Mutating an antibody Fv against a bacterial plasmid stabilization protein

Target, a bacterial plasmid stabilization protein (possibly one domain of it): MKIEIRSSLLKDIKKIQKAQKLRLEEVYLSLKECEEIAQIPNIKKLKGFENFYRIRIGDYRLGLAIEDDMVILLHFLHRKDIYKFFP

Starting Fv, heavy and light variable domains: VH: EVQLLESGPELVRLGASVKVSCKASGYTFTSHDMYWVKQSHGKSLEWIGYIFPGNGDTSYNQKFKGKATLTVDKSSSTAFMHLNSLTSEDSAVYYCARDDFELFKNHFEYYWGQGTSVTVSS VL: DIVMTQAAPSVPVTPGESVSISCRSSKSYPYRNRLINLYWFLQRPGQSPQLLIYRVSNRYSGVPDRFSGSGSGTAFTLRISKVEAEDVGVYYCMQDTHEPYTFGGGTKLDVK

Co-folded model of the target and the binder:
Amino acid sequence: MKIEIRSSLLKDIKKIQKAQKLRLEEVYLSLKECEEIAQIPNIKKLKGFENFYRIRIGDYRLGLAIEDDMVILLHFLHRKDIYKFFP
Amino acid sequence: EVQLLESGPELVRLGASVKVSCKASGYTFTSHDMYWVKQSHGKSLEWIGYIFPGNGDTSYNQKFKGKATLTVDKSSSTAFMHLNSLTSEDSAVYYCARDDFELFKNHFEYYWGQGTSVTVSS
Amino acid sequence: DIVMTQAAPSVPVTPGESVSISCRSSKSYPYRNRLINLYWFLQRPGQSPQLLIYRVSNRYSGVPDRFSGSGSGTAFTLRISKVEAEDVGVYYCMQDTHEPYTFGGGTKLDVK
Repeated sequence: MKIEIRSSLLKDIKKIQKAQKLRLEEVYLSLKECEEIAQIPNIKKLKGFENFYRIRIGDYRLGLAIEDDMVILLHFLHRKDIYKFFP
Repeated sequence: EVQLLESGPELVRLGASVKVSCKASGYTFTSHDMYWVKQSHGKSLEWIGYIFPGNGDTSYNQKFKGKATLTVDKSSSTAFMHLNSLTSEDSAVYYCARDDFELFKNHFEYYWGQGTSVTVSS
Repeated sequence: DIVMTQAAPSVPVTPGESVSISCRSSKSYPYRNRLINLYWFLQRPGQSPQLLIYRVSNRYSGVPDRFSGSGSGTAFTLRISKVEAEDVGVYYCMQDTHEPYTFGGGTKLDVK
């Protein structure tokens, strides 16, 4: 799938320990290789939103949107923090 | 520029303790792991553990649990390694090192301190 | 623990010749090989280690193109073409995908 990385994600990951960045990278590569978003483990659509999803990565959450067949990566934050900023 | 400045050489007695410091500059101290590595004379490098200054998380090589304790002082951007109950086996050069992984750029960096020689005398 | 093995403790070389340094991991690493976090460091006499290669084959900034890395699975190689006198030192492979992070035993490049 085609992926766009927003500046909000780049800002989030500057504060994230390398081990979590490596886990995020693994998911990112899986997103690039997959044909359909539903194939990704631990993905959920956000209730009340048409095109927003989150992927669980340990204690962290990857917030994303899908627009015009593009996956837009928006936030990567600890589960306790992500919903303060996402969607 | 990134710089890691370690404390000077230590000559210490058997059974004593030593604390090695590593002063960091040129980057956001709380955003990167600080690694500690042991190099005994004539031997390879051994990873001791890391500390993540942002939240204080540590991880230790099982070989060094109980021997080494890693701490930080965020206000001075300084990492510390405390070695207890010193034996001749602890005589080595000790390095601090900082990695940096730039996700999406497929880029890694490693910066090393100059090393601290610890000599345990009988 | 993941054991990193450098079978040759020393390799003699004449300046201008090429040399290869081998590193073998005790397990295929990482499994499914998408994220191979293997490094090569050089430690010159009296100096701290310095990064040469990251993720098997990527040269670190400022490292001459005579240094190259390759490998997959359990077998990895650092190649040095047109060896120069300044290349003297000990070369270490290292993995940081699984804790404890582990180094190979080192290979001394013995430049005649």

The site is mostly helical. It includes a hydrophobic patch (Ile5, Leu9, Leu10, Ile13, Leu24, Tyr28), a loop bearing Gln17, and a charged stretch with Lys18, Lys21 and Glu25. Binder residues carry the prefix H: (heavy) or L: (light), and target residues have none. Numbering is sequential along each chain.

At the start, CDR-H3 lays H:Phe101, H:Leu103 and H:Phe104 along the helices. H:Asp33 and H:Phe52 meet Gln17, while H:Tyr35, H:Asp99 and L:Asp96 surround Lys18, and L:Arg55 pairs with Glu25.

All structures and effects here come from computer modelling, and none is measured. Each design is made from, and compared with, the best one so far, called the parent.

Design 1. Claim: the H:p.Ser31Asn variant and the starting Fv are expected to bind the target about equally. True or false? Prediction: False; the variant binds better. In CDR-H1, serine only grazes Lys14, Lys15 and Ile16, whereas asparagine packs against Lys15. L:Arg34 also gains contact with Glu26. The longer side chain probably closes a small gap while staying polar enough for this lysine-rich edge. This design becomes the parent.

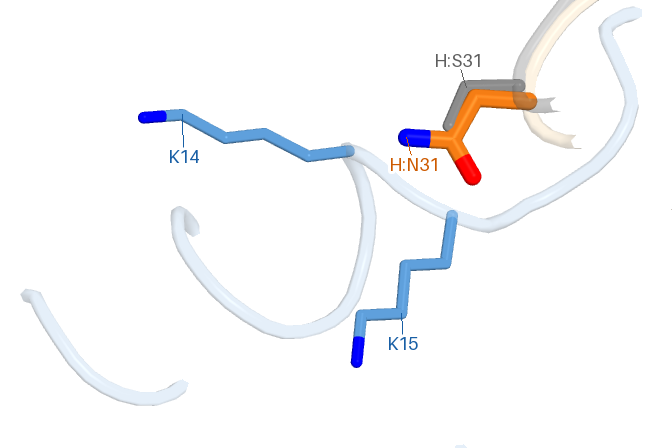
H:p.Ser31Asn beside Lys14 and Lys15, with the old side chain gray, the new one orange and target residues blue, as in all the close-ups. These views use one predicted model apiece and draw its polar contacts as dashes; some don't hold up in repeat predictions, and the text doesn't count them.

Design 2. What happens to affinity for the target when H:p.Phe104Met and L:p.Asn37Val are introduced together? Prediction: Affinity falls sharply. In the parent, H:Phe104 nestles among Ile5, Leu9, Leu10, Ile13 and Tyr28, while L:Asn37 in CDR-L1 just brushes Leu22. The variant cannot be placed reliably on the target, so its contacts are unknown. Flexible methionine may fill the patch less well than a rigid ring, but the light-chain mutation could also be responsible. Neither is kept.

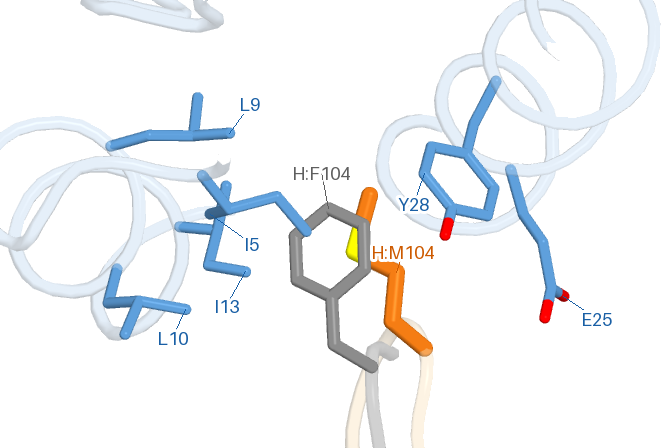
H:p.Phe104Met with Ile5, Leu9, Leu10, Ile13, Glu25 and Tyr28.

Design 3. Say we engineer H:p.Phe52His into the binder. Gain, loss, or no real change in binding? Prediction: A large loss. The CDR-H2 phenylalanine packs against Gln17, but histidine only skims Lys15, Ile16 and Gln17. H:Asn31 leaves Lys15, and hydrogen bonds from H:Asp33 to Gln17 and H:Tyr35 to Lys18 disappear. New contacts from L:Arg34 to Leu29, and from L:Leu35 to Glu25 and Leu29, do not compensate. A smaller, more polar ring seems to support the target loop poorly. The parent stays.

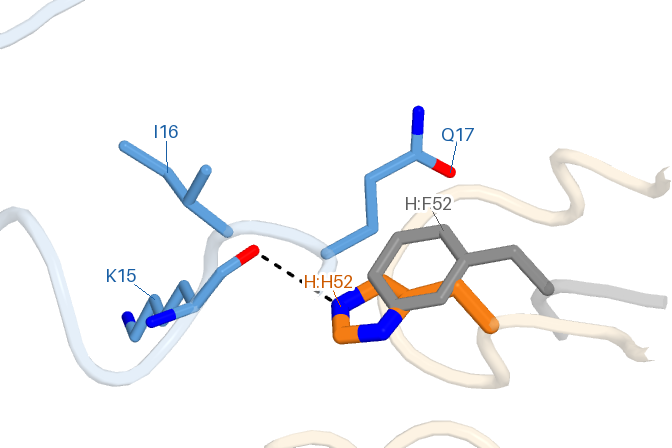
H:p.Phe52His with Lys15, Ile16 and Gln17.

Design 4. Claim: the H:p.Asp100Tyr variant and the parent have about the same modelled affinity. True or false? Prediction: False; the variant binds better. This CDR-H3 aspartate forms a salt bridge with Lys21, whereas tyrosine makes no lasting contact with the target. H:Phe101 also loses its packing against Glu25. The contacts do not explain the gain. An exposed salt bridge can be worth little, and tyrosine might help shape the loop, but that is conjecture. This design becomes the parent.

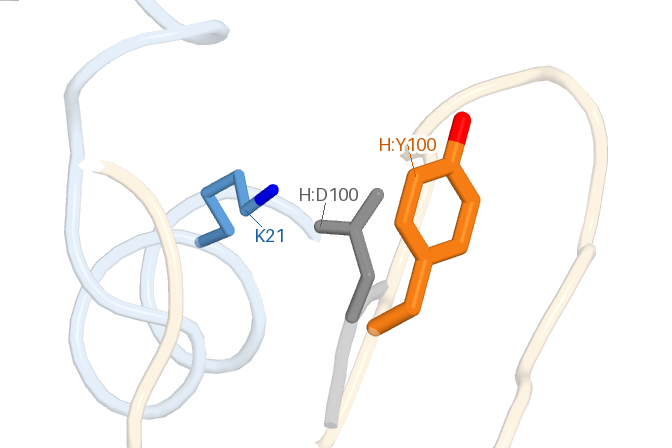
H:p.Asp100Tyr with Lys21.

Design 5. What happens to affinity when H:p.Asp57Asn and H:p.His107Tyr are introduced together? Prediction: Affinity rises. At H:57 in CDR-H2, both aspartate and asparagine hydrogen-bond to Gln17; a neutral amide suits a glutamine partner and costs less to remove from water. At H:107 in CDR-H3, neither side chain touches the target consistently. H:Asp99 loses its salt bridge with Lys18. These contacts offer no clear reason for the gain, and neither mutation can be credited alone. Both pass into the new parent.

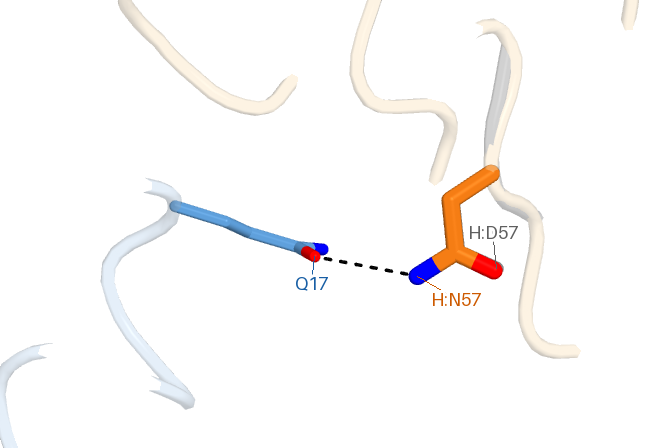
H:p.Asp57Asn with Gln17.

Design 6. Say we build in H:p.Asp33Glu and H:p.Leu103Ile. Gain, loss, or no real change? Prediction: Loss. In CDR-H1, glutamate still packs against Gln17, but trades aspartate's hydrogen bond to that residue for one to the Lys18 backbone. In CDR-H3, isoleucine keeps leucine's contacts with Leu24 and Glu25 but touches Lys21 instead of Ile13. The H:Asp99 salt bridge with Lys18 returns. Either the longer acid or the earlier branching of isoleucine could spoil the fit. The parent is unchanged.

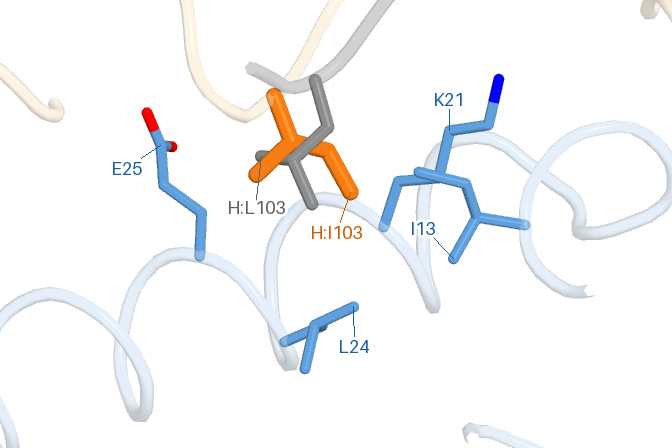
H:p.Leu103Ile with Ile13, Lys21, Leu24 and Glu25.

Design 7. Claim: H:p.Phe101Ile leaves computed binding about where it is. True or false? Prediction: False; the variant binds worse. The CDR-H3 phenylalanine lies against Lys18, Lys21 and Leu22, and its backbone hydrogen-bonds to Lys21. Isoleucine keeps only the packing on the two lysines. H:Leu103 loses Ile13, and H:Phe108 and L:Tyr39 lose Lys18, although H:Asp99 regains its salt bridge, H:Leu103 meets Lys21 and H:Phe104 meets Leu24. A broad ring probably covers the lysines' hydrocarbon stems and the leucine better than a compact branched chain can. The mutation is dropped.

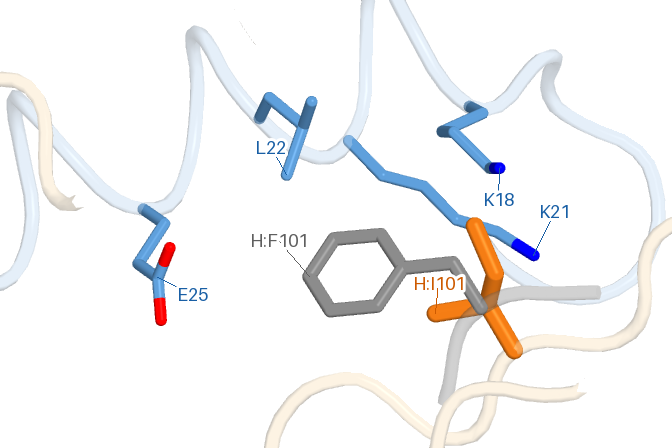
H:p.Phe101Ile with Lys18, Lys21, Leu22 and Glu25.

Design 8. What happens to affinity when H:p.Asp33Glu is combined with H:p.Phe101Ile? Prediction: Affinity falls. H:Glu33 packs against Gln17 and Lys18, and again hydrogen-bonds to the Lys18 backbone instead of Gln17. H:Ile101 touches Lys18 and Leu22 but has neither the packing nor the backbone bond with Lys21. H:Phe108 loses Lys18, and the gains elsewhere match those of design 7. Since isoleucine alone is already unfavorable, this shows only that glutamate does not rescue it. The parent stands.

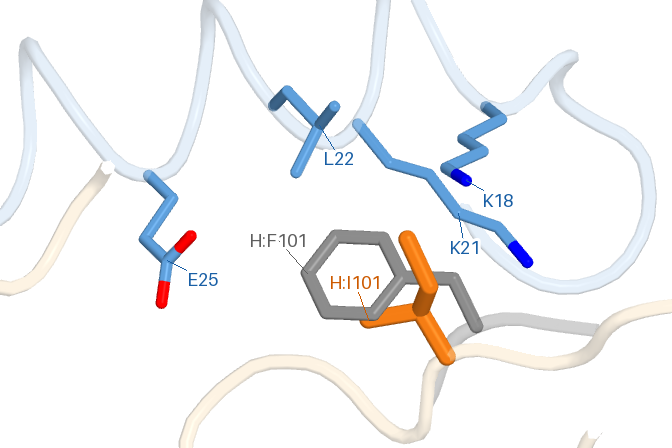
H:p.Phe101Ile in the double mutant, with Lys18, Lys21, Leu22 and Glu25.

Design 9. Say we make H:p.Tyr110Asn together with L:p.Leu35Tyr. Gain, loss, or no real change? Prediction: A large loss. H:Tyr110 in CDR-H3 hydrogen-bonds to Lys18, and L:Leu35 in CDR-L1 rests against Glu25 and Glu26. Neither replacement keeps a stable target contact. Lys18 also loses packing from H:Asp99 and H:Phe108 and its bond with L:Tyr39, though it gains polar contacts from H:Tyr35 and H:Asp99, and H:Leu103 meets Lys21. Asparagine may be too short and tyrosine too bulky, but their effects cannot be separated. Both are discarded.

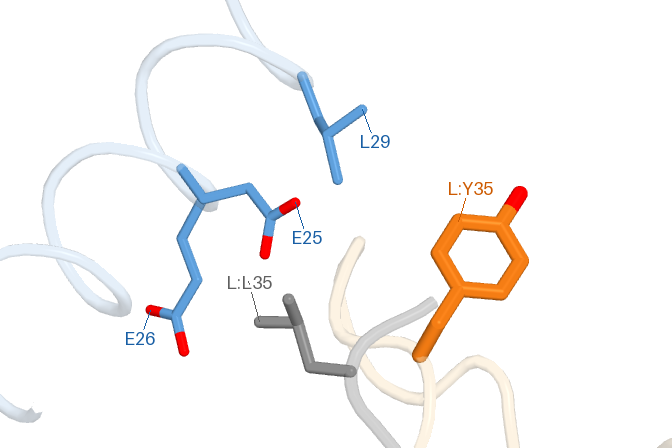
L:p.Leu35Tyr with Glu25, Glu26 and Leu29.

Design 10. Claim: the H:p.Asn57Arg variant is modelled to bind about as well as the parent. True or false? Prediction: False; the variant binds far worse. Asparagine hydrogen-bonds to Gln17, while arginine bonds to the Lys15 backbone, and the Fv shifts on the target. H:Asp33 loses Gln17 entirely and H:Asn31 loses Lys15, despite added contacts from H:Asp99, H:Leu103 and H:Phe104. A long, positive side chain probably fits badly near Lys14 and Lys15, where the shorter aspartate and asparagine both reach Gln17. Asparagine stays.

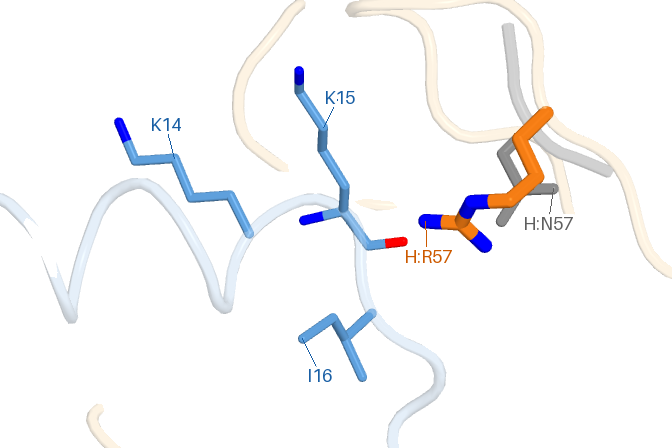
H:p.Asn57Arg with Lys14, Lys15 and Ile16, the old binder laid onto the new pose.

Design 11. What happens to affinity when H:p.Asp99Gln is introduced? Prediction: Affinity holds steady. Both side chains pack against Lys18 from the base of CDR-H3. Lys18 exchanges its contacts with H:Phe108 and L:Tyr39 for hydrogen bonds with H:Tyr35 and, through backbone, L:Asp96, while H:Tyr50 gains contact with Gln17. The parent's aspartate forms no salt bridge here, which may explain why its charge is dispensable. With no clear gain, the parent is retained.

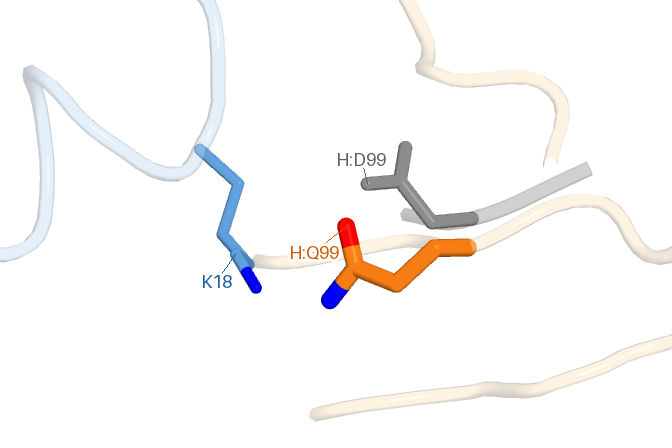
H:p.Asp99Gln with Lys18.

Design 12. Say we engineer in H:p.Phe52Asp. Gain, loss, or no real change? Prediction: A large loss. The ring that packs against Gln17 gives way to a short acid, and no trustworthy binding arrangement emerges. Nearby lysines might seem to invite a negative charge, but together with histidine in design 3, this suggests the position needs a broad nonpolar surface. Phenylalanine stays.

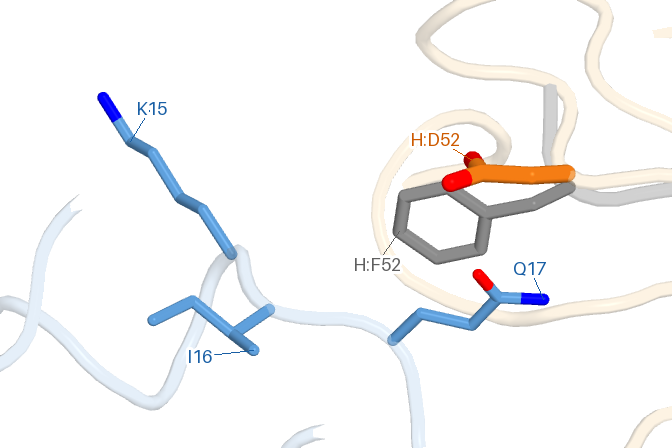
H:p.Phe52Asp with Lys15, Ile16 and Gln17, the variant laid onto the earlier design's pose.

Design 13. Claim: the L:p.Asp96Trp variant and the parent are expected to bind about equally. True or false? Prediction: False; the variant binds worse. The CDR-L3 aspartate forms a salt bridge with Lys18, whereas tryptophan packs against Lys18 and Leu22. Lys18 gains polar contacts from H:Tyr35 and H:Asp99 but loses H:Phe108 and L:Tyr39, and H:Asn57 no longer bonds to Gln17. A lysine this enclosed seems better served by a compact counter-charge than by added bulk. The mutation is not kept.

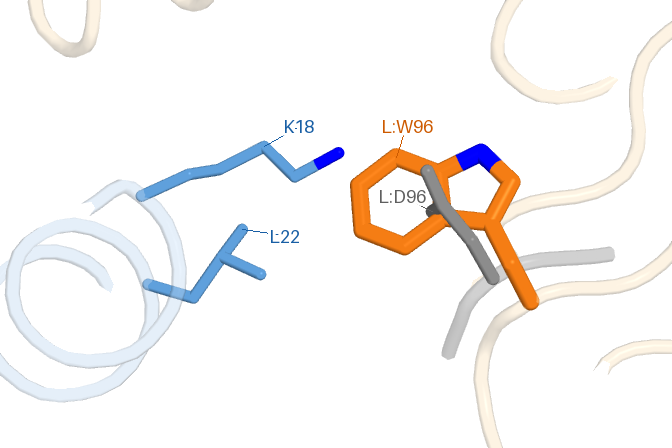
L:p.Asp96Trp with Lys18 and Leu22.

Design 14. What happens to affinity when L:p.Arg34Trp is introduced? Prediction: Affinity stays about level. In CDR-L1, arginine makes only glancing contact with Leu29, while tryptophan packs against it. The pairing is chemically sensible, but it probably lies too near the rim of the interface to add much. The parent remains.

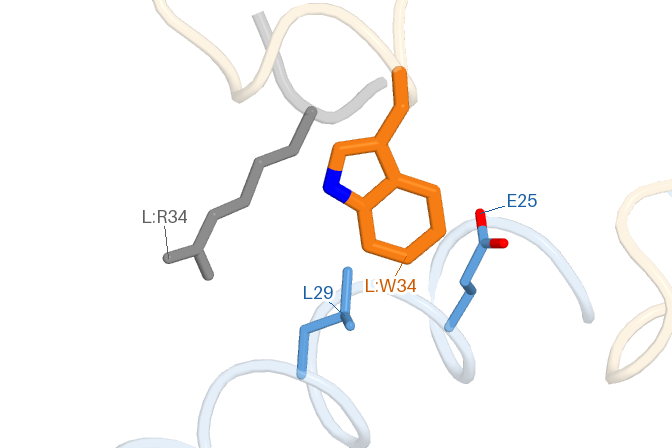
L:p.Arg34Trp with Glu25 and Leu29, the old binder laid onto the new pose.

Design 15. Say we introduce H:p.Asn31Glu and H:p.Leu103Lys. Gain, loss, or no real change? Prediction: A large loss. In the parent, H:Asn31 packs against Lys15, and H:Leu103 against Ile13, Leu24 and Glu25. The variant finds no dependable placement on the target. Each new charge has an opposite one nearby, but lysine would also have to sit among hydrophobic residues. That is a plausible cause, although the glutamate may contribute. Neither mutation is carried forward.

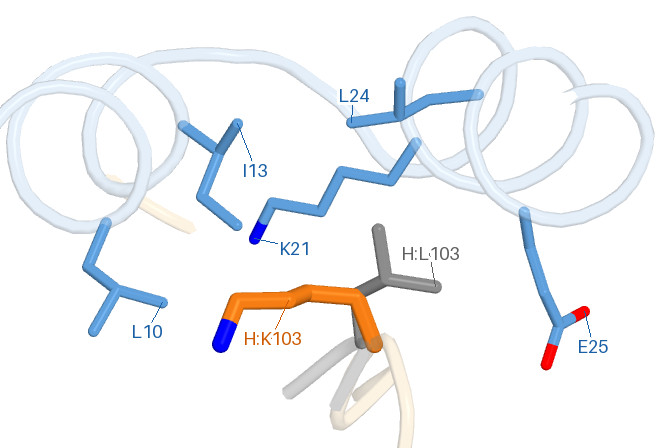
H:p.Leu103Lys with Leu10, Ile13, Lys21, Leu24 and Glu25.

The best overall is design 5, carrying H:p.Ser31Asn, H:p.Asp57Asn, H:p.Asp100Tyr and H:p.His107Tyr. It is predicted to bind far better than the starting Fv, with a confidently modelled interface.

Its sequence: VH: EVQLLESGPELVRLGASVKVSCKASGYTFTNHDMYWVKQSHGKSLEWIGYIFPGNGNTSYNQKFKGKATLTVDKSSSTAFMHLNSLTSEDSAVYYCARDYFELFKNYFEYYWGQGTSVTVSS VL: DIVMTQAAPSVPVTPGESVSISCRSSKSYPYRNRLINLYWFLQRPGQSPQLLIYRVSNRYSGVPDRFSGSGSGTAFTLRISKVEAEDVGVYYCMQDTHEPYTFGGGTKLDVK

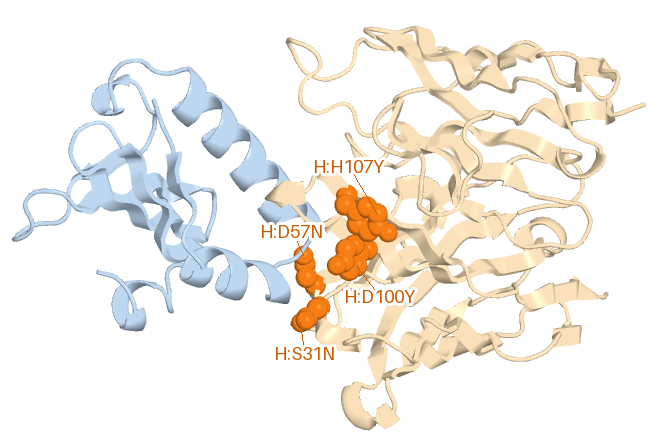
The whole final complex, with the target pale blue, the binder pale orange and side chains that differ from the start as orange spheres.

What does this target want from a binder? The predictions favor a hydrophobic CDR-H3, with phenylalanine at H:101 across Lys18, Lys21 and Leu22. They also favor keeping H:Leu103 and H:Phe104 on the hydrophobic patch, though these two are only changed in double mutants. Around Gln17, they favor phenylalanine at H:52 and short hydrogen-bonding side chains, H:Asp33 and H:Asn57, with H:Asn31 against Lys15.

Lys18 is best served in the models by an acid at L:96, within a pocket formed by H:Asp99, H:Phe108, H:Tyr110 and L:Tyr39. The light chain adds L:Leu35 against Glu25 and Glu26, and salt bridges from L:Arg55 to Glu25 and L:Arg32 to Glu33. Tyrosines at H:100 and H:107 belong to the favored design without steady target contact, and H:99 and L:34 tolerate the substitutions tried.

The predictions argue against smaller polar residues at H:52, isoleucine at H:101, arginine at H:57, tryptophan at L:96 and, less certainly, a charge at H:103. They give no reason to chase salt bridges for their own sake: two improvements each give one up, and several designs that restore the H:Asp99 bridge fare worse.